The starting design is an antibody Fv that sits against the strands and adjoining loops of a thioesterase domain-containing protein from Alicyclobacillus.

Target: MRFILQPLDQFLGFQYQRLSSARVLILLQLKPIHFNSVGVVHGGIISTMVDVAMSNLVEADENGVQRAVTTDLHTTFVTGATGEMLAAEASIVKQGRRLMYAECEVRNDQDQLVARSVGTFFMKQTE

Starting design: VH: EVQLVESGGGLVQPGGSLRLSCAASGFTIDKYIMNWVRQAPGKGLEWVSYIISGTNRKYYADSVKGRFTISRDNAKNSLYLQMNSLRAEDTAVYYCARNPNEYNGEEHPGHWGQGTLVTVSS VL: DIQLTQSPSSLSASVGDRVTITCQASQDILDALNWYQQKPGKAPKLLIYDADKLETGVPSRFSGSGSGTDFTFTISSLQPEDIATYYCQQNFDKSSWTFGGGTKVEIK

Predicted complex (target, then binder):
């Protein structure tokens, strides 16, 4: 199943793995640019990770263009993210015709829960 | 070529412990979901545990939760299953398995070892 | 846990016959269903993943279909080397993967 092709992901350093037709993993090797002024990973980076992870639960088209768009994203930041790597694991909770409900957990390389998210995605019409 | 070789099986008494090893070659073990799957003599397949690439997040079947521990040693490119408080129903051939994976746009097929027999008997 | 009910538990067929095996999940698992082949004394081998996708190197006589709760595995023309037990397996649930009970396929 194809992943969404977008420049922001490459700029941030995201790597993708599809765990099943219903589960996606986004890996991020942490670099200084990802950290905020307090010394933990910027909440915006984590929010981008969860959006990318859940968006990729829907296979991209032949040109790497996403077939669903985010309509709602709610992220709870459980603890400040530190370590060498973050992983965002997204799962489909409910797949309807027009809407997909998904969840995502973000953990660091020590398996500490950093964030938990839920999101709703609208399925774009086929041409 | 991808290879997975299990070892450490044997005869053990109920309540005992045993540590299974799985040596991987031809690939880097921490880039894949790695599994233990077992098969009791004359029975079907039963999933036991898996470990996620990257974060070492671990999952266990309810039947083994709290007694078995999956782990990975990246320096030795090896997977382990520590089995404690063994019961007769844990008697099985234990397989080490690599999930199929899509990494950097390239598909990588799954692979299974040949298994190691664990017998829990008085 | 998500239960998988496989049918039939065994079957006998002639070389060249079409063989059909079904797997029913206790809840909607979308396409997250795989099919494995296990020959006597050997480790299982993945044939079909994500309900209908053929694994690399698997002959095209093997196929899968279905989604949700009802899945079908088909061998279009049974060959002597296809004698094995076939298992469905779900990986939809991140904490509890399960296998079906298996279907033993024999030659008449």
């Amino acid at each position: 199943m194809r992943f969404i092709l977008q420049p922001l992901d490459q700029f941030l350093g995201f790597q993708y793995q599809r765990l099943s037709s219903a589960r996606v993993l986004i890996l991020l090797q942490l670099k200084p640019i990802h950290f905020n002024s307090v010394g933990v990973v910027h909440g915006g980076i984590i929010s981008t990770m969860v959006d990318v992870a859940m968006s990729n639960l829907v296979e991209a088209d032949e040109n790497g263009v996403q077939r669903a768009v985010t309509t709602d994203l709610h992220t709870t930041f459980v603890t400040g993210a530190t370590g060498e790597m973050l992983a965002a694991e997204a799962s489909i909770v409910k797949q309807g015709r027009r809407l997909m409900y998904a969840e995502c957990e973000v953990r660091n390389d020590q398996d500490q829960l950093v964030a938990r998210s839920v999101g709703t995605f609208f399925m774009k019409q086929t041409e | 070529e991808v290879q997975l070789v299990e070892s450490g099986g044997g005869l053990v008494q109920p309540g005992g412990s045993l540590r299974l090893s799985c040596a991987a070659s031809g690939f880097t073990i921490d880039k894949y979901i790695m599994n233990w799957v077992r098969q009791a003599p004359g029975k079907g397949l039963e999933w036991v545990s898996y470990i996620i690439s990257g974060t070492n997040r671990k999952y266990y079947a309810d039947s083994v939760k709290g007694r078995f521990t999956i782990s990975r040693d990246n320096a030795k490119n090896s997977l382990y299953l520590q089995m404690n408080s063994l019961r007769a129903e844990d008697t099985a051939v234990y397989y080490c398995a690599r999930n199929p994976n899509e990494y950097n746009g390239e598909e990588h097929p799954g692979h299974w070892g040949q298994g190691t027999l664990v017998t829990v008997s008085s | 846990d998500i239960q998988l009910t496989q049918s039939p538990s065994s079957l006998s067929a002639s070389v060249g016959d079409r063989v059909t095996i079904t797997c029913q999940a206790s809840q909607d698992i979308l396409d997250a269903l795989n099919w494995y082949q296990q020959k006597p004394g050997k480790a299982p081998k993945l044939l079909i993943y994500d309900a209908d996708k053929l694994e690399t190197g698997v002959p095209s006589r093997f196929s899968g279909s279905g989604s949700g709760t009802d899945f079908t595995f088909t061998i279009s023309s049974l060959q002597p080397e296809d004698i094995a037990t076939y298992y469905c397996q779900q990986n939809f649930d991140k904490s509890s993967w399960t296998f079906g009970g298996g279907t033993k396929v024999e030659i008449k």

The heavy chain covers target Gln15, Gln17, Leu19 and Arg107, the light chain lies over Ser21, Ala22 and Ile92, and both reach Arg23. Numbering is sequential along each chain, and residues given no chain label belong to the target. All structures and binding effects here are computed, not measured.

## Variant 1

Heavy-chain T55Y and R57G replace two residues resting on Arg107, the arginine also forming a salt bridge with Asp111. The pair renders the binder less potent in prediction. The tyrosine adds a hydrogen bond to Glu89, but glycine makes no steady contact, so the lost bridge may outweigh that gain.

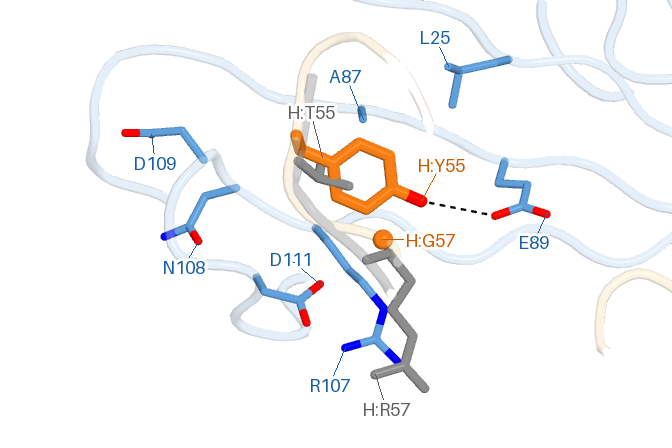
Heavy-chain T55Y and R57G near Glu89, Arg107 and Asp111, with old side chains gray, new ones orange and target residues blue. The close-ups each come from a single predicted structure, whose polar contacts are dashed; the text counts only contacts that most of the models share.

## Variant 2

Heavy-chain S53G removes a hydrogen bond to Gln17, and light-chain F92H changes a ring lying against Ala22. Modeling suggests that the binder retains its affinity. Both new residues only graze the target, but neighboring heavy-chain contacts with Leu19 and Leu25 may compensate. The starting design remains the current lead.

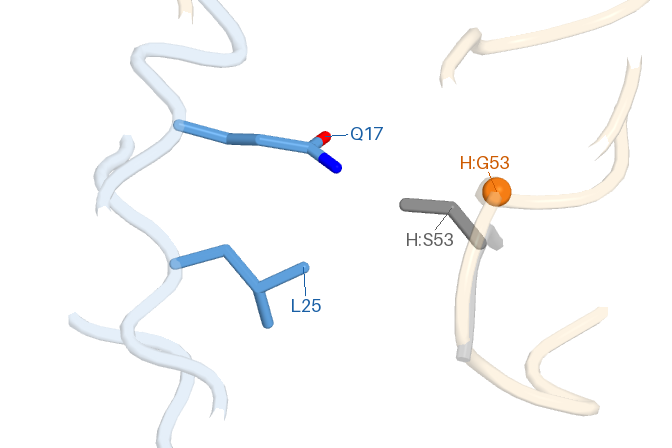
Heavy-chain S53G beside Gln17 and Leu25.

## Variant 3

Light-chain L30F and D50L alter contacts with Ile92 and Gln95, and with Ser21, respectively. This variant seems, in the model, to bind far less strongly than the current lead. No reliable pose emerges, so contacts cannot explain the drop.

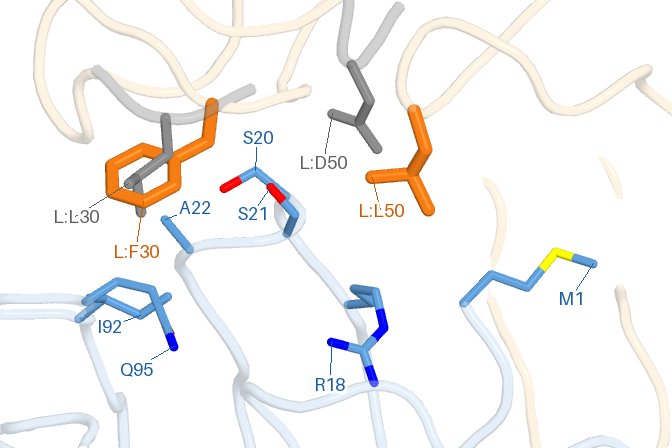
Light-chain L30F and D50L with Ser21, Ile92 and Gln95.

## Variant 4

Heavy-chain Y103I removes a hydrogen bond to Gln15, while light-chain D31K reverses a charge that skims Ser21. The predicted verdict is a gain, and this becomes the current lead. Isoleucine nestles against Gln15, Gln17 and Leu27, and heavy-chain Asn101 gains hydrogen bonds to Gln17 and Arg18. The compact side chain may let the loop settle closer, though the lysine, still peripheral, could contribute.

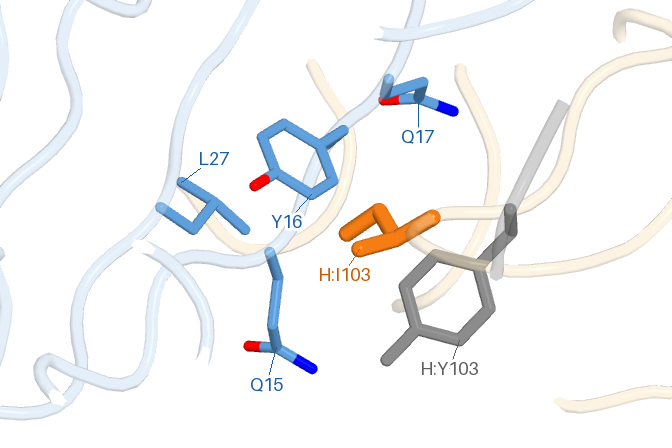
Heavy-chain Y103I among Gln15, Gln17 and Leu27.

## Variant 5

Heavy-chain N101H replaces that hydrogen-bonding asparagine, and light-chain N91T changes a contact with Ser20. The computed strength of binding shrinks. Histidine keeps the backbone bond to Gln17 but loses the bond to Arg18, and threonine only brushes Ser20. Either loss could be responsible.

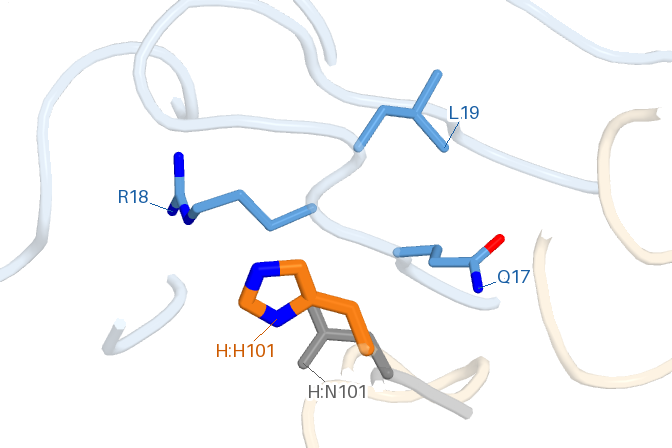
Heavy-chain N101H beside Gln17, Arg18 and Leu19.

## Variant 6

Heavy-chain I52K and Y59R replace a residue packed against Leu19 and Leu25 and one hydrogen-bonded to Glu89. They are expected to weaken binding greatly. Lysine pairs with Glu89, but arginine finds no steady partner, and the pose shifts, shedding established contacts with Gln17, Leu19 and Arg23. One new salt bridge apparently cannot offset that disruption.

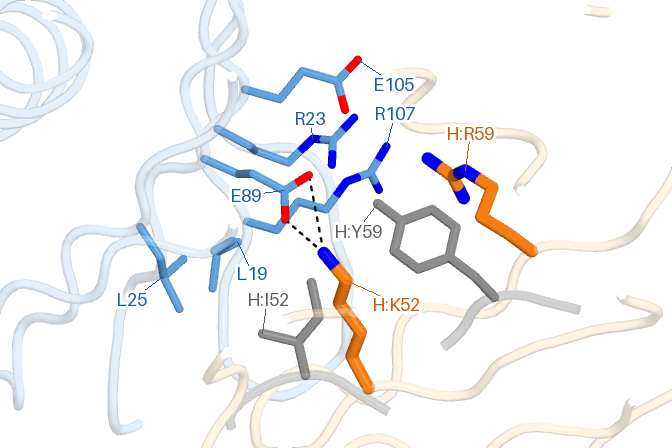
Heavy-chain I52K and Y59R near Leu19, Leu25 and Glu89.

## Variant 7

Heavy-chain Y50V removes a hydrogen bond to Arg23, and heavy-chain R57Y replaces the arginine now bridging Glu89 and Asp111. Together they render the binder far less potent in the model. Valine falls out of contact, while tyrosine lies against Glu89 and Arg107 and bonds to the Glu105 backbone. These contacts seem a poor exchange for the lost hydrogen bond and salt bridges.

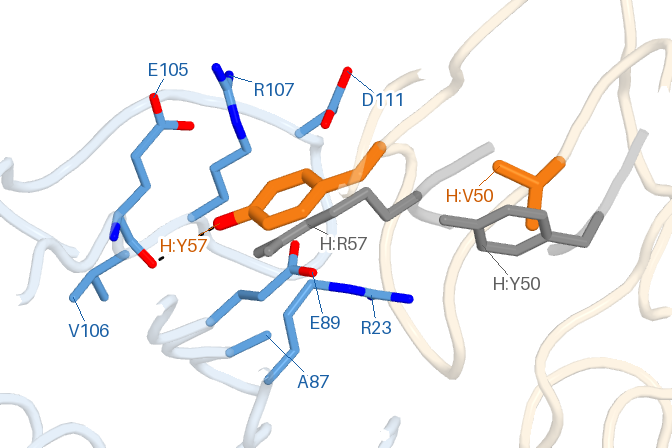
Heavy-chain Y50V and R57Y near Arg23, Glu89, Arg107 and Asp111.

## Variant 8

Heavy-chain I103Y replaces the isoleucine against Gln15, Gln17 and Leu27, and light-chain F92Y adds a hydroxyl to the ring on Ala22. Modeling suggests that the binder loses affinity. The Ala22 contact persists and the Gln15 hydrogen bond returns, but heavy-chain Asn101 loses its bonds to Gln17 and Arg18. This points tentatively to the bulkier heavy-chain residue.

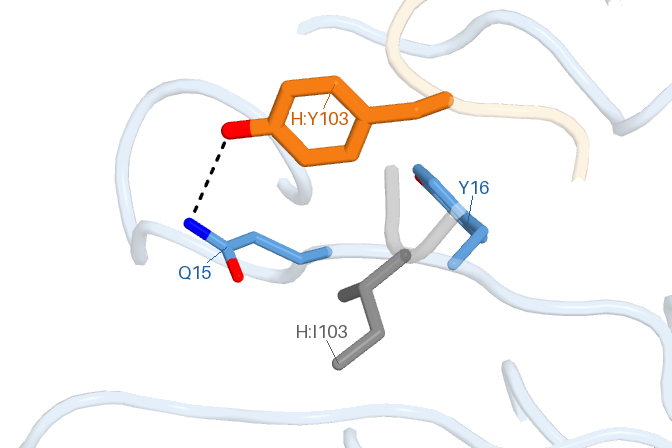
Heavy-chain I103Y beside Gln15 and Tyr16, with the old binder laid onto the new pose.

## Variant 9

Heavy-chain P109G changes a residue with no steady target contact, and light-chain W97Y changes one that just reaches Arg23. This variant is predicted to bind more strongly than the current lead and replaces it. Tyrosine hydrogen-bonds to Arg23, and heavy-chain Glu102 gains backbone pairing with Arg18. Glycine stays out of contact but may relax the loop, so both substitutions could help.

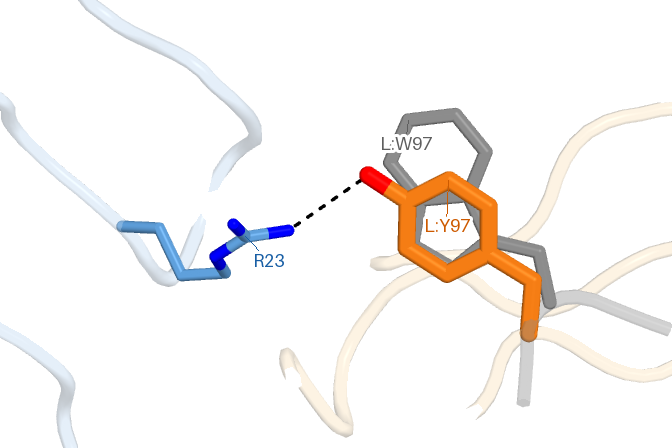
Light-chain W97Y beside Arg23.

## Variant 10

Heavy-chain I103Y and light-chain K31D restore two starting residues, replacing an isoleucine on Gln17 and a lysine grazing Ser21. The computed verdict is a loss. The restored side chains hydrogen-bond to Gln15 and Ser21, but backbone bonds from heavy-chain Lys31 to Gln17 and light-chain Ala32 to Ser21 disappear. The new bonds may come at the expense of overall fit.

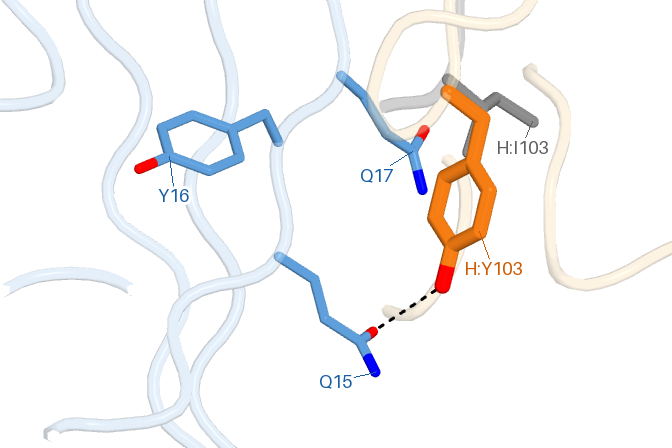
Heavy-chain I103Y with Gln15, Tyr16 and Gln17.

## Variant 11

Heavy-chain I52R replaces a residue now only loosely touching Leu19, Arg23, Leu25 and Glu89, and heavy-chain N101Q lengthens an amide bonded to Gln17. Predicted binding strength grows, making this the current lead. Arginine lies along both leucines and forms a salt bridge with Glu89, while glutamine keeps the Gln17 bond and reaches Leu19. Lysine at heavy-chain 52 also bridged to Glu89, so the added packing may matter, although its companion substitution differed.

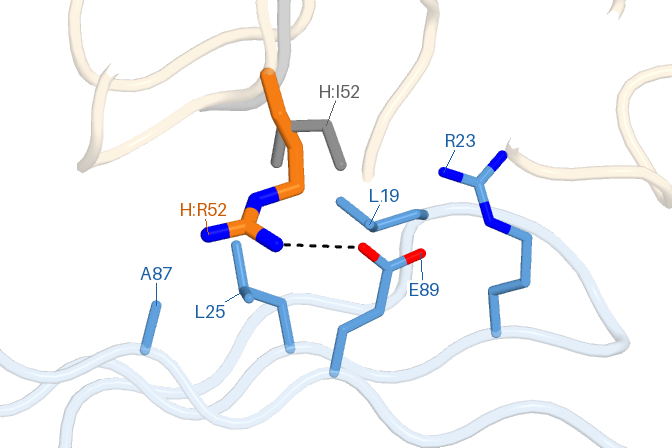
Heavy-chain I52R with Leu19, Leu25 and Glu89.

## Variant 12

Light-chain D50T changes a residue hydrogen-bonded to the Ser21 backbone, and light-chain F92S removes the ring on Ala22. They are expected to leave binding about as it is, and the current lead stays. Both new residues make only glancing contact, but light-chain Leu30 picks up Ala22 and light-chain Asn91 bonds to Ser20, perhaps making up the difference.

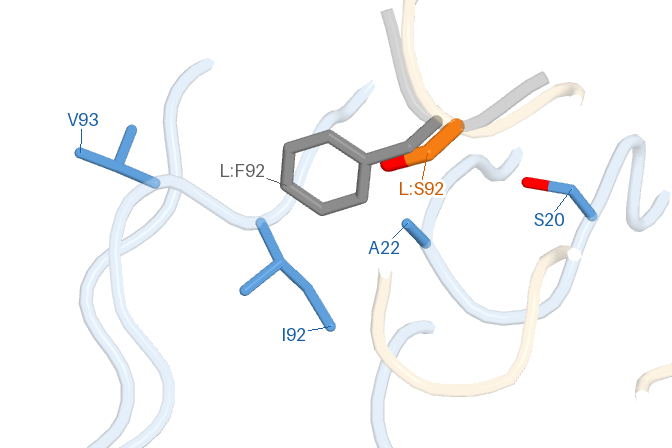
Light-chain F92S near Ser20 and Ala22.

## Variant 13

Heavy-chain G54F adds bulk at a position skimming Leu27 and Met85, and light-chain K94L replaces a residue resting on Arg23 and paired with Glu105. The pair renders the binder far less potent in prediction. Phenylalanine packs broadly and leucine still touches Arg23, but the Glu105 bridge is gone, as is the bond from heavy-chain Tyr50 to Arg23. The lost charge, crowding by the ring, or both may be responsible.

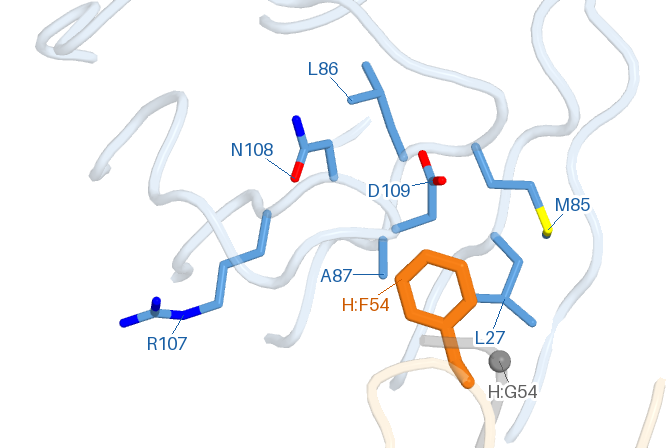
Heavy-chain G54F among Leu27, Met85, Ala87 and Asp109.

## Variant 14

Heavy-chain P100G and G105S change residues that lightly touch Leu19 and Phe3, respectively. Modeling suggests that affinity is retained, and the current lead is kept. Glycine has no steady contact, serine still only brushes Phe3, and nearby gains and losses appear to balance.

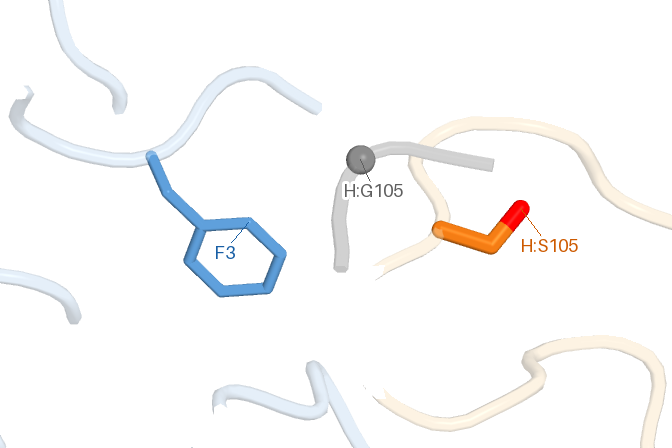
Heavy-chain G105S beside Phe3.

## Variant 15

Heavy-chain R52Y replaces the arginine spanning Leu19, Leu25 and Glu89, and light-chain D50G removes the side chain bonded to Ser21. In the model, this variant seems to bind less strongly than the current lead. Tyrosine keeps the leucine packing and hydrogen-bonds to Arg23 and Glu89, but cannot form a salt bridge. Glycine loses touch with Ser21, so either change may cost.

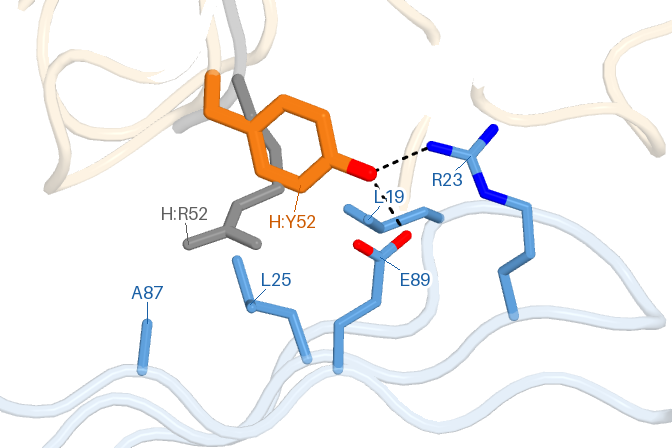
Heavy-chain R52Y with Leu19, Arg23, Leu25 and Glu89.

## Variant 16

Heavy-chain E102I replaces a residue that touches Phe3 and forms a salt bridge with Arg18, while light-chain K94N replaces the partner of Glu105. The predicted verdict is a large loss. Isoleucine keeps the backbone pairing and packs against Met1, Phe3 and Arg18, and asparagine bonds to Arg23. Both salt bridges vanish, however, along with the bond from heavy-chain Tyr50 to Arg23, which plausibly explains the drop.

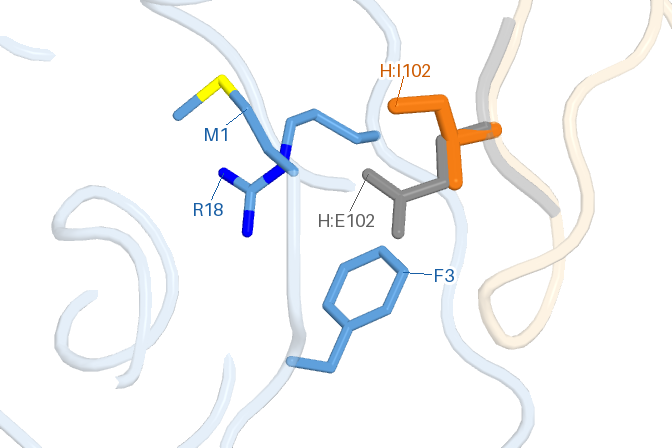
Heavy-chain E102I with Met1, Phe3 and Arg18.

## The resulting design

Variant 11 is the best overall, with a confidently modeled interface and predicted binding far better than the starting design's. It carries heavy-chain I52R, N101Q, Y103I and P109G, and light-chain D31K and W97Y.

Final design: VH: EVQLVESGGGLVQPGGSLRLSCAASGFTIDKYIMNWVRQAPGKGLEWVSYIRSGTNRKYYADSVKGRFTISRDNAKNSLYLQMNSLRAEDTAVYYCARNPQEINGEEHGGHWGQGTLVTVSS VL: DIQLTQSPSSLSASVGDRVTITCQASQDILKALNWYQQKPGKAPKLLIYDADKLETGVPSRFSGSGSGTDFTFTISSLQPEDIATYYCQQNFDKSSYTFGGGTKVEIK

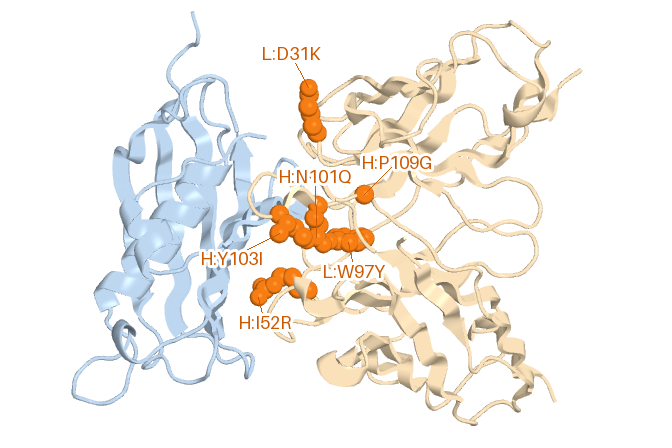
The whole final complex, with the target pale blue, the binder pale orange and side chains that differ from the start as orange spheres.

## What this target favors

Substitutions came in pairs, so individual preferences remain inferences. Along Tyr16 to Leu19, the predictions favor backbone pairing from heavy-chain positions 102 and 104, supported by glutamine at heavy-chain 101 and isoleucine rather than tyrosine at heavy-chain 103. Arg23 suits hydroxyl partners, supplied by heavy-chain Tyr50 and light-chain Tyr97.

They also favor matched charges: heavy-chain Arg52 reaching over Leu19 and Leu25 to Glu89, heavy-chain Arg57 at Asp111, heavy-chain Glu102 at Arg18, and light-chain Lys94 at Glu105. Every variant that neutralizes one of these fares worse, even with added packing, so such trades are best avoided. Bulky hydrophobic substitutions at light-chain 30 and 50 together also warrant caution. Heavy-chain 53, 100 and 105 and light-chain 92 appear more tolerant, accepting the small or polar replacements tried with little predicted change.